The surface of TusB that this nanobody covers is a stretch of strand, with loops on one side and helices nearby, where hydrophobic side chains mix with charged ones and exposed backbone. TusB is a small protein from Enterobacterales. Every structure and binding effect described here is predicted by computation, and none is measured.

Target sequence: MLHTLRHSPFQCDFSALLRMLGPDDDLLMLEDGVIAALSATESLRALQASGAALFALGDDLVARGLSRYIPVEIRLVDYNGFVALAVKNPQQMVW

Starting nanobody: QVQLVESGGGLVQPGGSLRLSCAASGITGNVYQVGWYRQAPGKQRELVARSFSSDLINYADSVKGRFTISRDNDKSTVYLQMNSLKPEDTAVYYCNIFSTDKDTISLIESWGQGTQVTVSS

The two are predicted to dock like this:
Amino acid sequence: MLHTLRHSPFQCDFSALLRMLGPDDDLLMLEDGVIAALSATESLRALQASGAALFALGDDLVARGLSRYIPVEIRLVDYNGFVALAVKNPQQMVW
Amino acid sequence: QVQLVESGGGLVQPGGSLRLSCAASGITGNVYQVGWYRQAPGKQRELVARSFSSDLINYADSVKGRFTISRDNDKSTVYLQMNSLKPEDTAVYYCNIFSTDKDTISLIESWGQGTQVTVSS
């Protein structure tokens, strides 16, 4: 399943997202959701513990001035990569 | 099939420079991330540099200010300029490219075979 996180972990039901995420899921962080990917945060540690594949839309990090705070373990994608994630996953959940 | 071929490795003295190249072929879709990894004997492979765009480039702390990742406009060749080389930089260096396949609309992770860099007096 593709999970798209569009809101800051402080502005959504992030604990529900963490309960839903598993090793067969892809998580794409985009818009304000890219805040969850920042280095040395509890949200990032929790996401890494889920076993899901973690992605962030690189353009949204650039737009927010967050480019130097993203850990190397998060795979960056552009909009074409987002489309590929959507094609791969027939089911999607938005957060 | 995507194929990556690294070149430019070799033996160099401390303080020297090398430029690694990675020639890519068989890419059908968009290249959205390029990178260089390295692996020293008995150690895990580690990220050296990755580039998403000119405004989003990440370097390992150990190479910041000394190494520069770049690529050409068509994104078929990726470079790593390595300056002020140290013995600790001795490793096999691997090129890595993330792209899409335009026919299947899928993510592709591609790796080269590696090129040896040895920094020794």

Numbering runs sequentially along each chain, with no antibody scheme. Each variant is compared with its parent, the best design so far. Swaps are always in the nanobody and are carried forward only when a variant becomes the parent.

The first variant swaps Asn58 to Pro in CDR2 and Phe98 to Met in CDR3, and the modelled interaction gets weaker. Proline cannot donate the hydrogen bond that Asn58 makes to the backbone of target Ser67. Methionine only grazes target Arg75, where the ring lay against it. Either loss could matter.

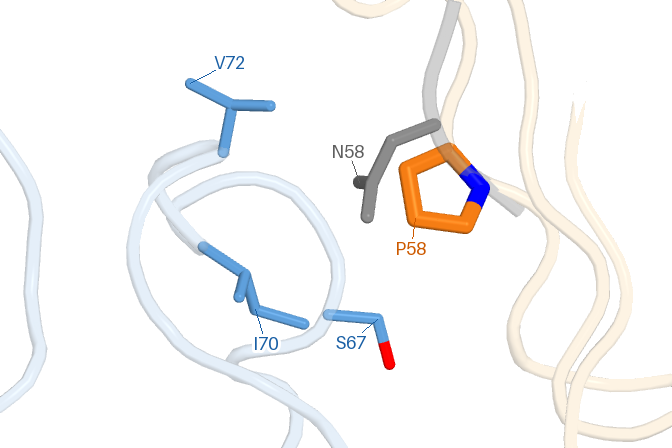
Asn58 to Pro near target Ser67, Ile70 and Val72, with the old side chain gray, the new one orange and target residues blue. Throughout, dashed lines are the polar contacts of just the one model drawn; some don't hold up in repeat predictions, and the text doesn't count them.

With Arg50 to Pro and Leu56 to Met, both in CDR2, the modelled interaction gets much weaker. Arg50 had bonded to the backbone of target Pro71 and Ile74, while Leu56 nestled among Gly58, Leu61, Val62, Ser67 and Leu76. The variant cannot be placed reliably on the target, so its contacts are unknown.

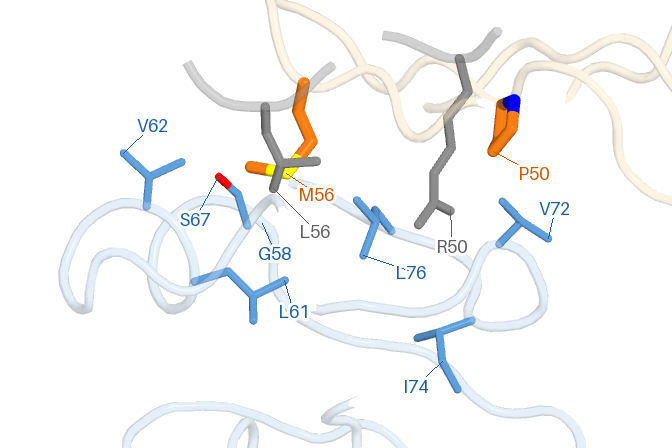
Arg50 to Pro and Leu56 to Met, with target Val62, Ile74 and Leu76.

Swapping Tyr32 to Gly in CDR1 and Phe52 to Met in CDR2 leaves the modelled interaction about the same. Glycine gives up the tyrosine's contact with target Leu76, Val77 and Asp78. Methionine still covers those residues but misses Gly58 and Asp59. Neither ring seems essential at this stage.

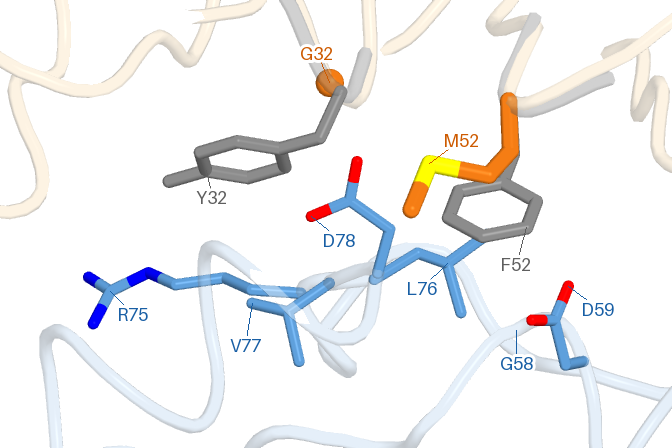
Tyr32 to Gly and Phe52 to Met beside target Leu76, Val77 and Asp78.

Tyr32 to Asn and Gln33 to Glu, neighbours in CDR1, make the modelled interaction stronger. Asn32 keeps touching target Val77 and bonds to the backbone of Asp78. Gln33 only brushed target Leu76, whereas Glu33 forms a salt bridge with Arg75, which also gains a hydrogen bond from nanobody Asn96. Complementing that positive charge plausibly helps. This variant becomes the parent.

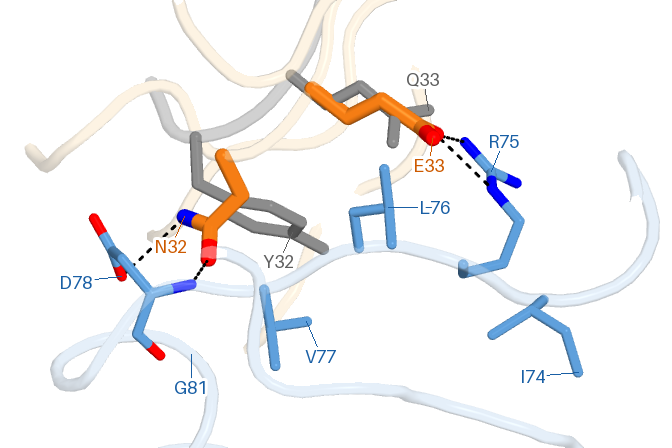
Tyr32 to Asn and Gln33 to Glu along target Arg75 to Asp78.

The modelled interaction gets much weaker with Asp55 to Lys and Leu56 to Glu in CDR2. Position 55 loses its contact with target Val62 and its backbone bond to Ser67. Glu56 bonds to Ser67 but leaves Gly58, Leu61 and Leu76. A charge probably fits poorly in this largely hydrophobic hollow.

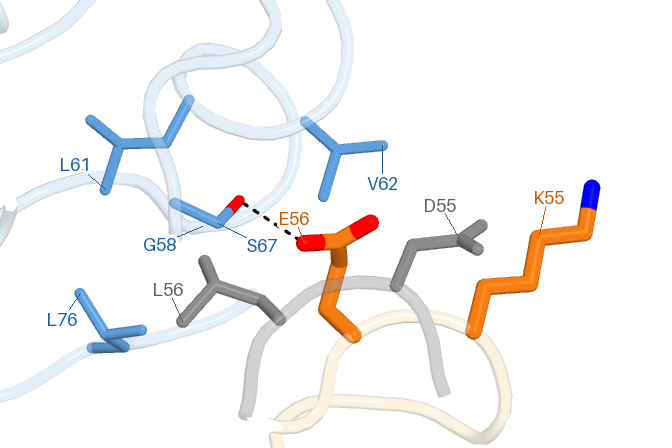
Asp55 to Lys and Leu56 to Glu near target Leu61, Val62 and Ser67.

Next come Phe52 to Tyr and, in CDR3, Glu109 to Asp, and the modelled interaction gets stronger. The ring keeps its contacts, while the added hydroxyl allows hydrogen bonds to target Asp59, including its backbone. Asp109 preserves the salt bridge to target Arg75, so the hydroxyl is the likelier source of the gain. Both swaps enter the parent.

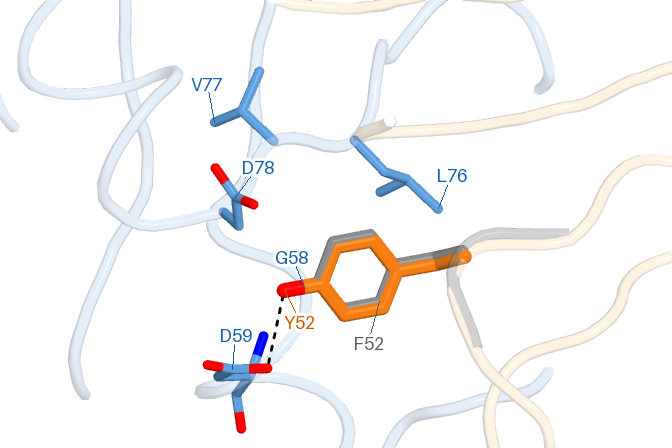
Phe52 to Tyr among target Gly58, Asp59 and Leu76 to Asp78.

Arg50 to Lys with Ser53 to Val, also in CDR2, weakens the modelled interaction. Arginine's broad tip bonds to the backbone of target Ile70, Pro71 and Ile74. Lysine bonds to Val72 instead and brings its charge close to target Arg75, so positive charge alone appears insufficient. Val53 loses serine's faint touch on target Val62.

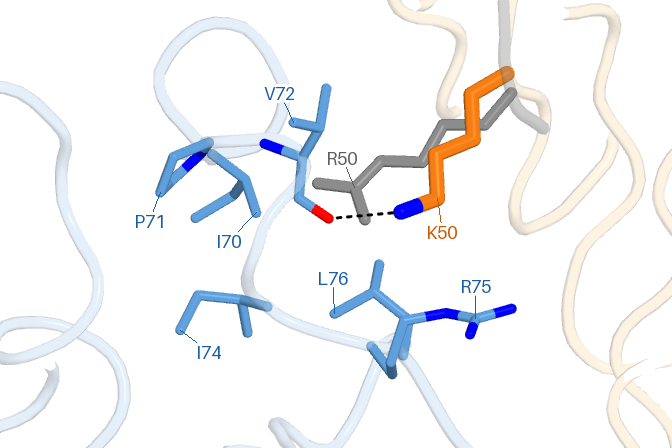
Arg50 to Lys beside target Ile70, Pro71, Val72, Ile74 and Arg75.

When Asn32 to Tyr joins Leu107 to Phe in CDR3, the modelled interaction gets weaker. Tyr32 trades the backbone bond to target Asp78 for one to Gly81, and Phe107 adds target Phe55 and Ala84 to the leucine's contacts. Meanwhile nanobody Tyr52 loses its bond to the Asp59 backbone. The larger rings may disturb the fit elsewhere.

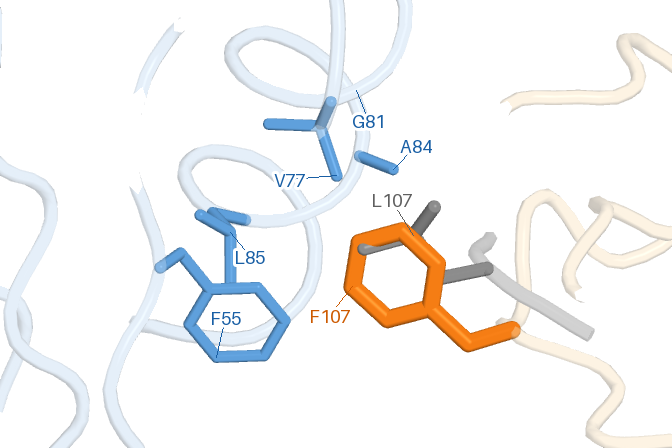
Leu107 to Phe with target Phe55, Val77, Gly81, Ala84 and Leu85.

Glu33 to Gln and Phe98 to Asp give a weaker modelled interaction. The salt bridge to target Arg75 moves from position 33 to 98, which gives up the ring's contacts with Phe55 and Val77. Nanobody Asn96 and Asp109 also lose their bonds to Arg75. Where the acid sits seems to matter.

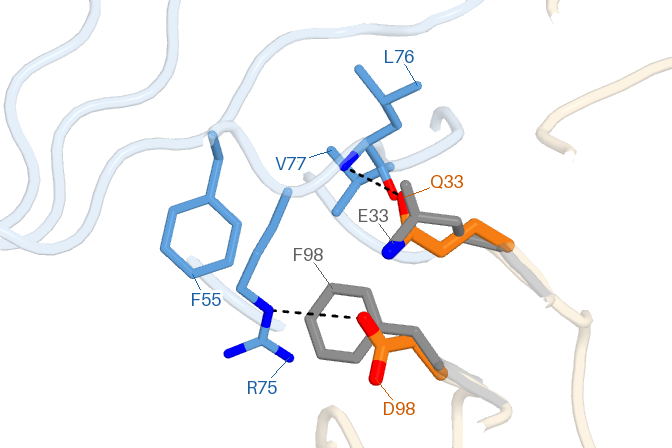
Glu33 to Gln and Phe98 to Asp near target Phe55 and Arg75.

Pairing Glu33 to Ser with Ile105 to Val in CDR3 also makes the modelled interaction weaker. Serine is short and neutral, so the salt bridge to target Arg75 disappears, along with the bond from nanobody Asn96. Val105 retains isoleucine's contact with target Val87, which points to position 33 as the likelier cause.

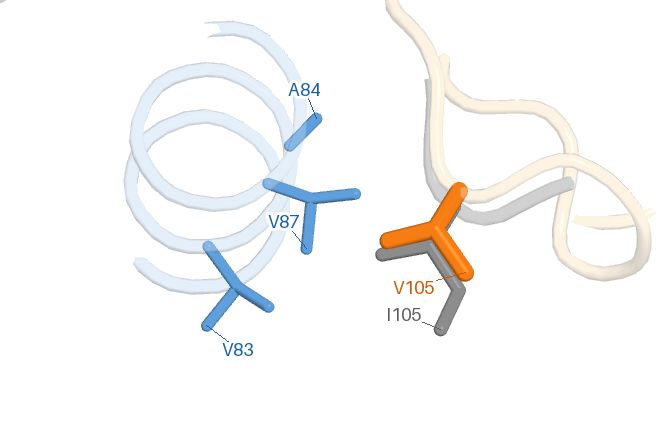
Ile105 to Val beside target Val83, Ala84 and Val87.

With Phe98 to Leu and Asp103 to Glu in CDR3, the modelled interaction gets stronger. Leu98 stays against target Arg75 but leaves Phe55 and Val77, and neither acid at 103 makes a lasting contact. Elsewhere, nanobody Leu107 reaches Phe55, and Asn32 and Glu33 gain bonds to Asp78 and the Leu76 backbone, respectively. Any benefit looks indirect. This is the new parent.

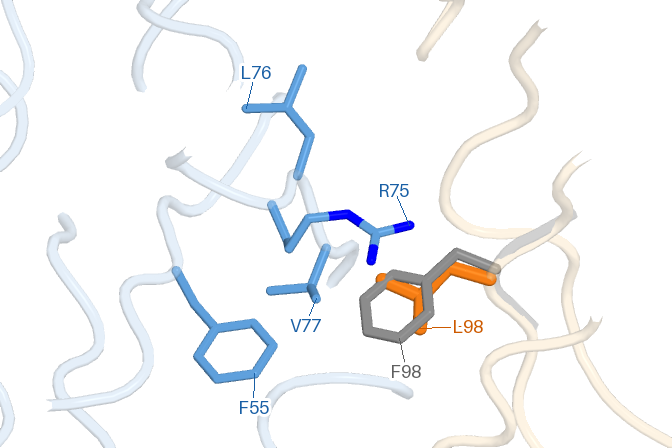
Phe98 to Leu with target Phe55, Arg75, Leu76 and Val77.

Arg50 to Gln and Ser106 to Asn in CDR3 leave the modelled interaction much weaker. Glutamine keeps the backbone bond to target Ile74 but loses those to Ile70 and Pro71, and nanobody Asn58 lets go of Ser67. Position 106 merely skims target Ala84 either way, so the loosened hold on the target loop is the more plausible cause.

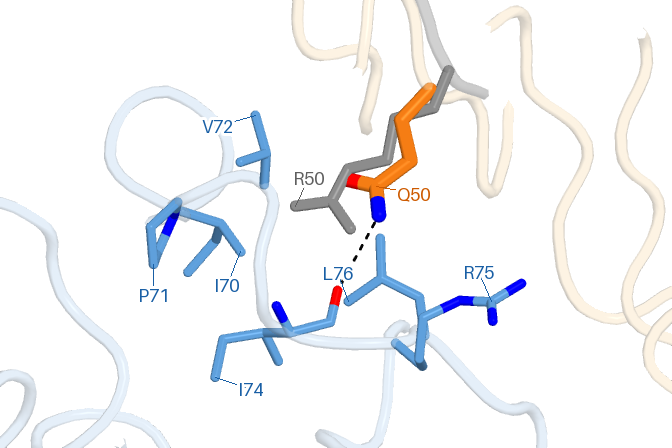
Arg50 to Gln beside target Ile70, Pro71, Ile74 and Leu76.

The modelled interaction gets weaker with Arg50 to Phe and Ser106 to Glu. The ring rests on target Ile70 and Leu76 but cannot replace arginine's hydrogen bonds, while position 106 still hardly meets Ala84. The contacts do not clearly explain why this pair costs less than the previous one.

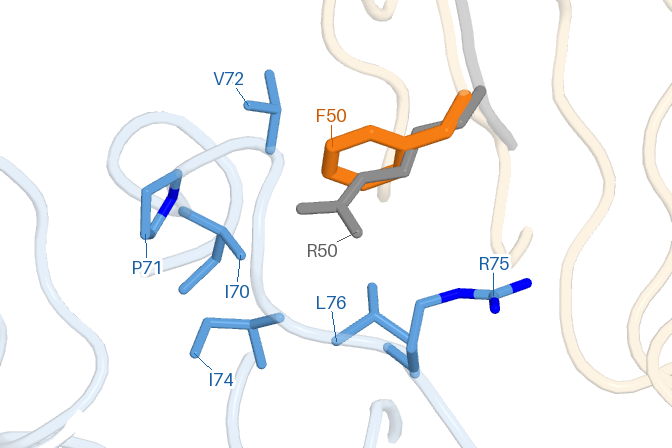
Arg50 to Phe with target Ile70, Val72 and Leu76.

Glu33 to Asp combined with Arg50 to Trp yields a weaker modelled interaction. Asp33 keeps the salt bridge to target Arg75 and the bond to the Leu76 backbone. Trp50 covers target Ile70, Val72 and Leu76 without arginine's backbone bonds, suggesting again that bulk is no substitute for them.

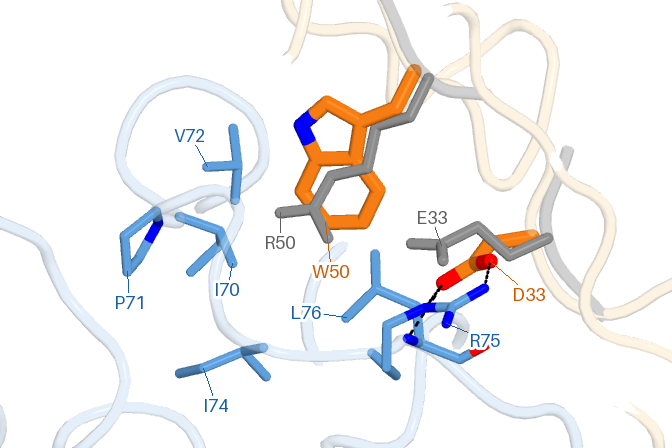
Glu33 to Asp and Arg50 to Trp near target Ile70, Val72, Arg75 and Leu76.

Under Tyr52 to Asn and Ser53 to Pro, the modelled interaction gets weaker. The small amide loses the ring's broad contact and its bonds to target Asp59, although nanobody Ser54 now bonds there. Pro53 makes no lasting contact and may reshape CDR2, since nanobody Asp55 releases target Val62 and Ser67.

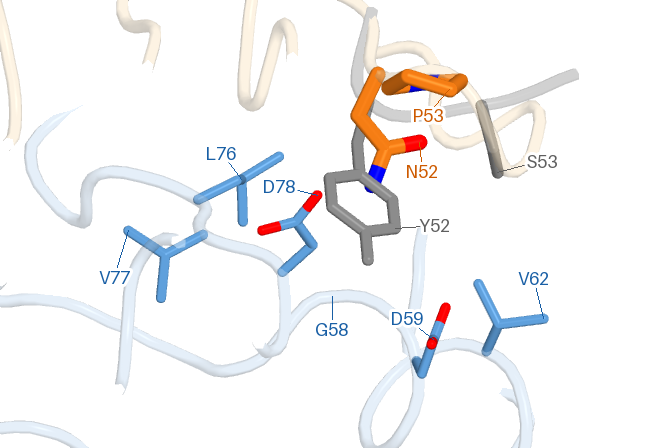
Tyr52 to Asn and Ser53 to Pro near target Asp59, Val62 and Leu76.

Asp55 to Asn and Asn58 to Gln leave the modelled interaction essentially unchanged. Asn55 retains the contacts with target Val62 and Ser67, so its charge seems dispensable. The longer Gln58 bonds to the backbone of target Ile70 instead of Ser67, apparently an even trade.

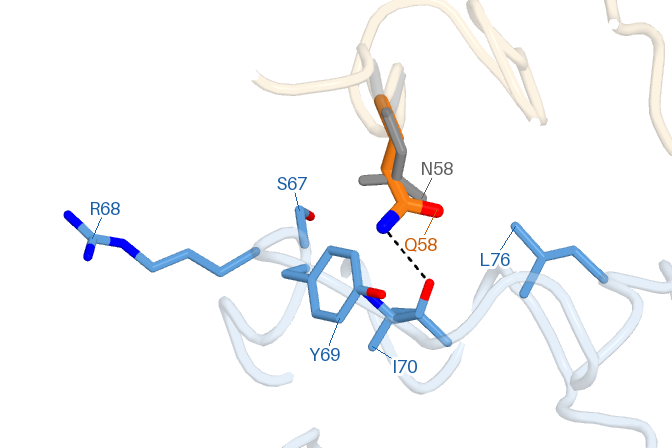
Asn58 to Gln along target Ser67 to Ile70.

With Ser53 to Val and Ser106 to Met, the modelled interaction gets weaker. Before and after, these positions only graze target Val62 and Ala84, respectively. Nanobody Asp55 loses its contact with Val62, but otherwise the contacts explain little.

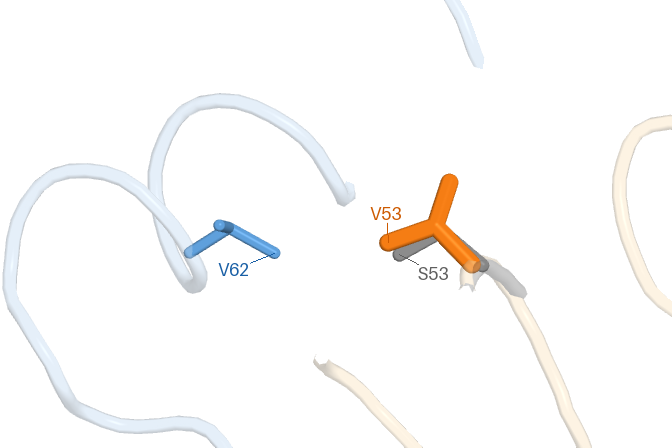
Ser53 to Val beside target Val62.

Glu33 to Gln together with Tyr52 to Phe weakens the modelled interaction. Gln33 still bonds to the backbone of target Leu76 but loses the salt bridge to Arg75. Phe52 keeps the ring contacts without the bonds to target Asp59. Shapes are nearly preserved, which suggests that the charge, the hydroxyl or both contribute.

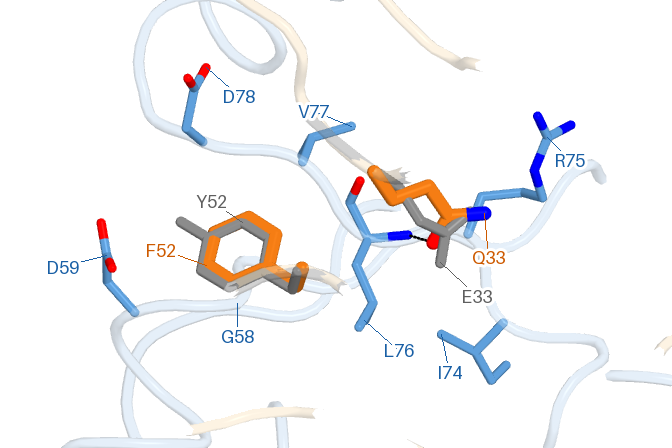
Glu33 to Gln and Tyr52 to Phe with target Asp59, Arg75 and Leu76.

The best design overall carries Tyr32 to Asn, Gln33 to Glu, Phe52 to Tyr, Phe98 to Leu, Asp103 to Glu and Glu109 to Asp. Its modelled interaction is much stronger than the starting nanobody's, and its interface is predicted with confidence.

Its sequence: QVQLVESGGGLVQPGGSLRLSCAASGITGNVNEVGWYRQAPGKQRELVARSYSSDLINYADSVKGRFTISRDNDKSTVYLQMNSLKPEDTAVYYCNILSTDKETISLIDSWGQGTQVTVSS

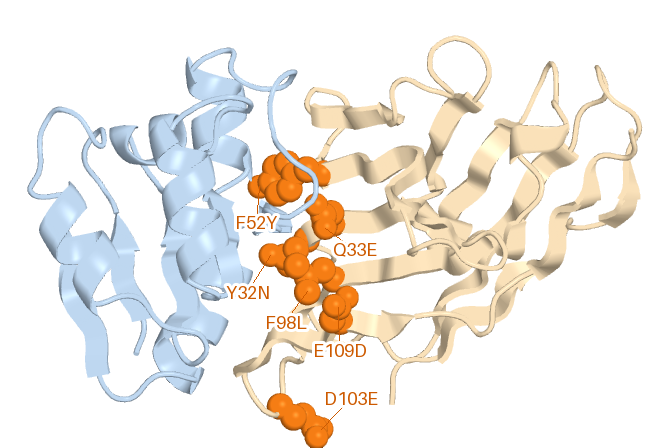
The final complex, with TusB pale blue, the nanobody pale orange and side chains that differ from the start as orange spheres.

Because the swaps came in pairs, preferences at single positions remain inferences. The predictions favor a binder that surrounds target Arg75 with acids at 33 and 109, a polar Asn96 and a hydrophobic Leu98. They favor arginine at 50 for the exposed backbone of target Ile70, Pro71 and Ile74, tyrosine at 52 for Asp59 and the adjacent strand, and a small amide at 32 for Asp78. Leucines suit the hydrophobic patches, at 56 near target Leu61 and Val62 and at 107 near Phe55 and Leu85, while an amide at 58 can bond to the target loop.

The predictions argue against replacing Arg50, neutralizing Glu33, putting a charge at 56 or introducing proline at the CDR2 positions tried. They also give no support to enlarging the peripheral serines at 53 and 106. This surface appears to reward well-placed hydrogen bonds and charges more than added bulk.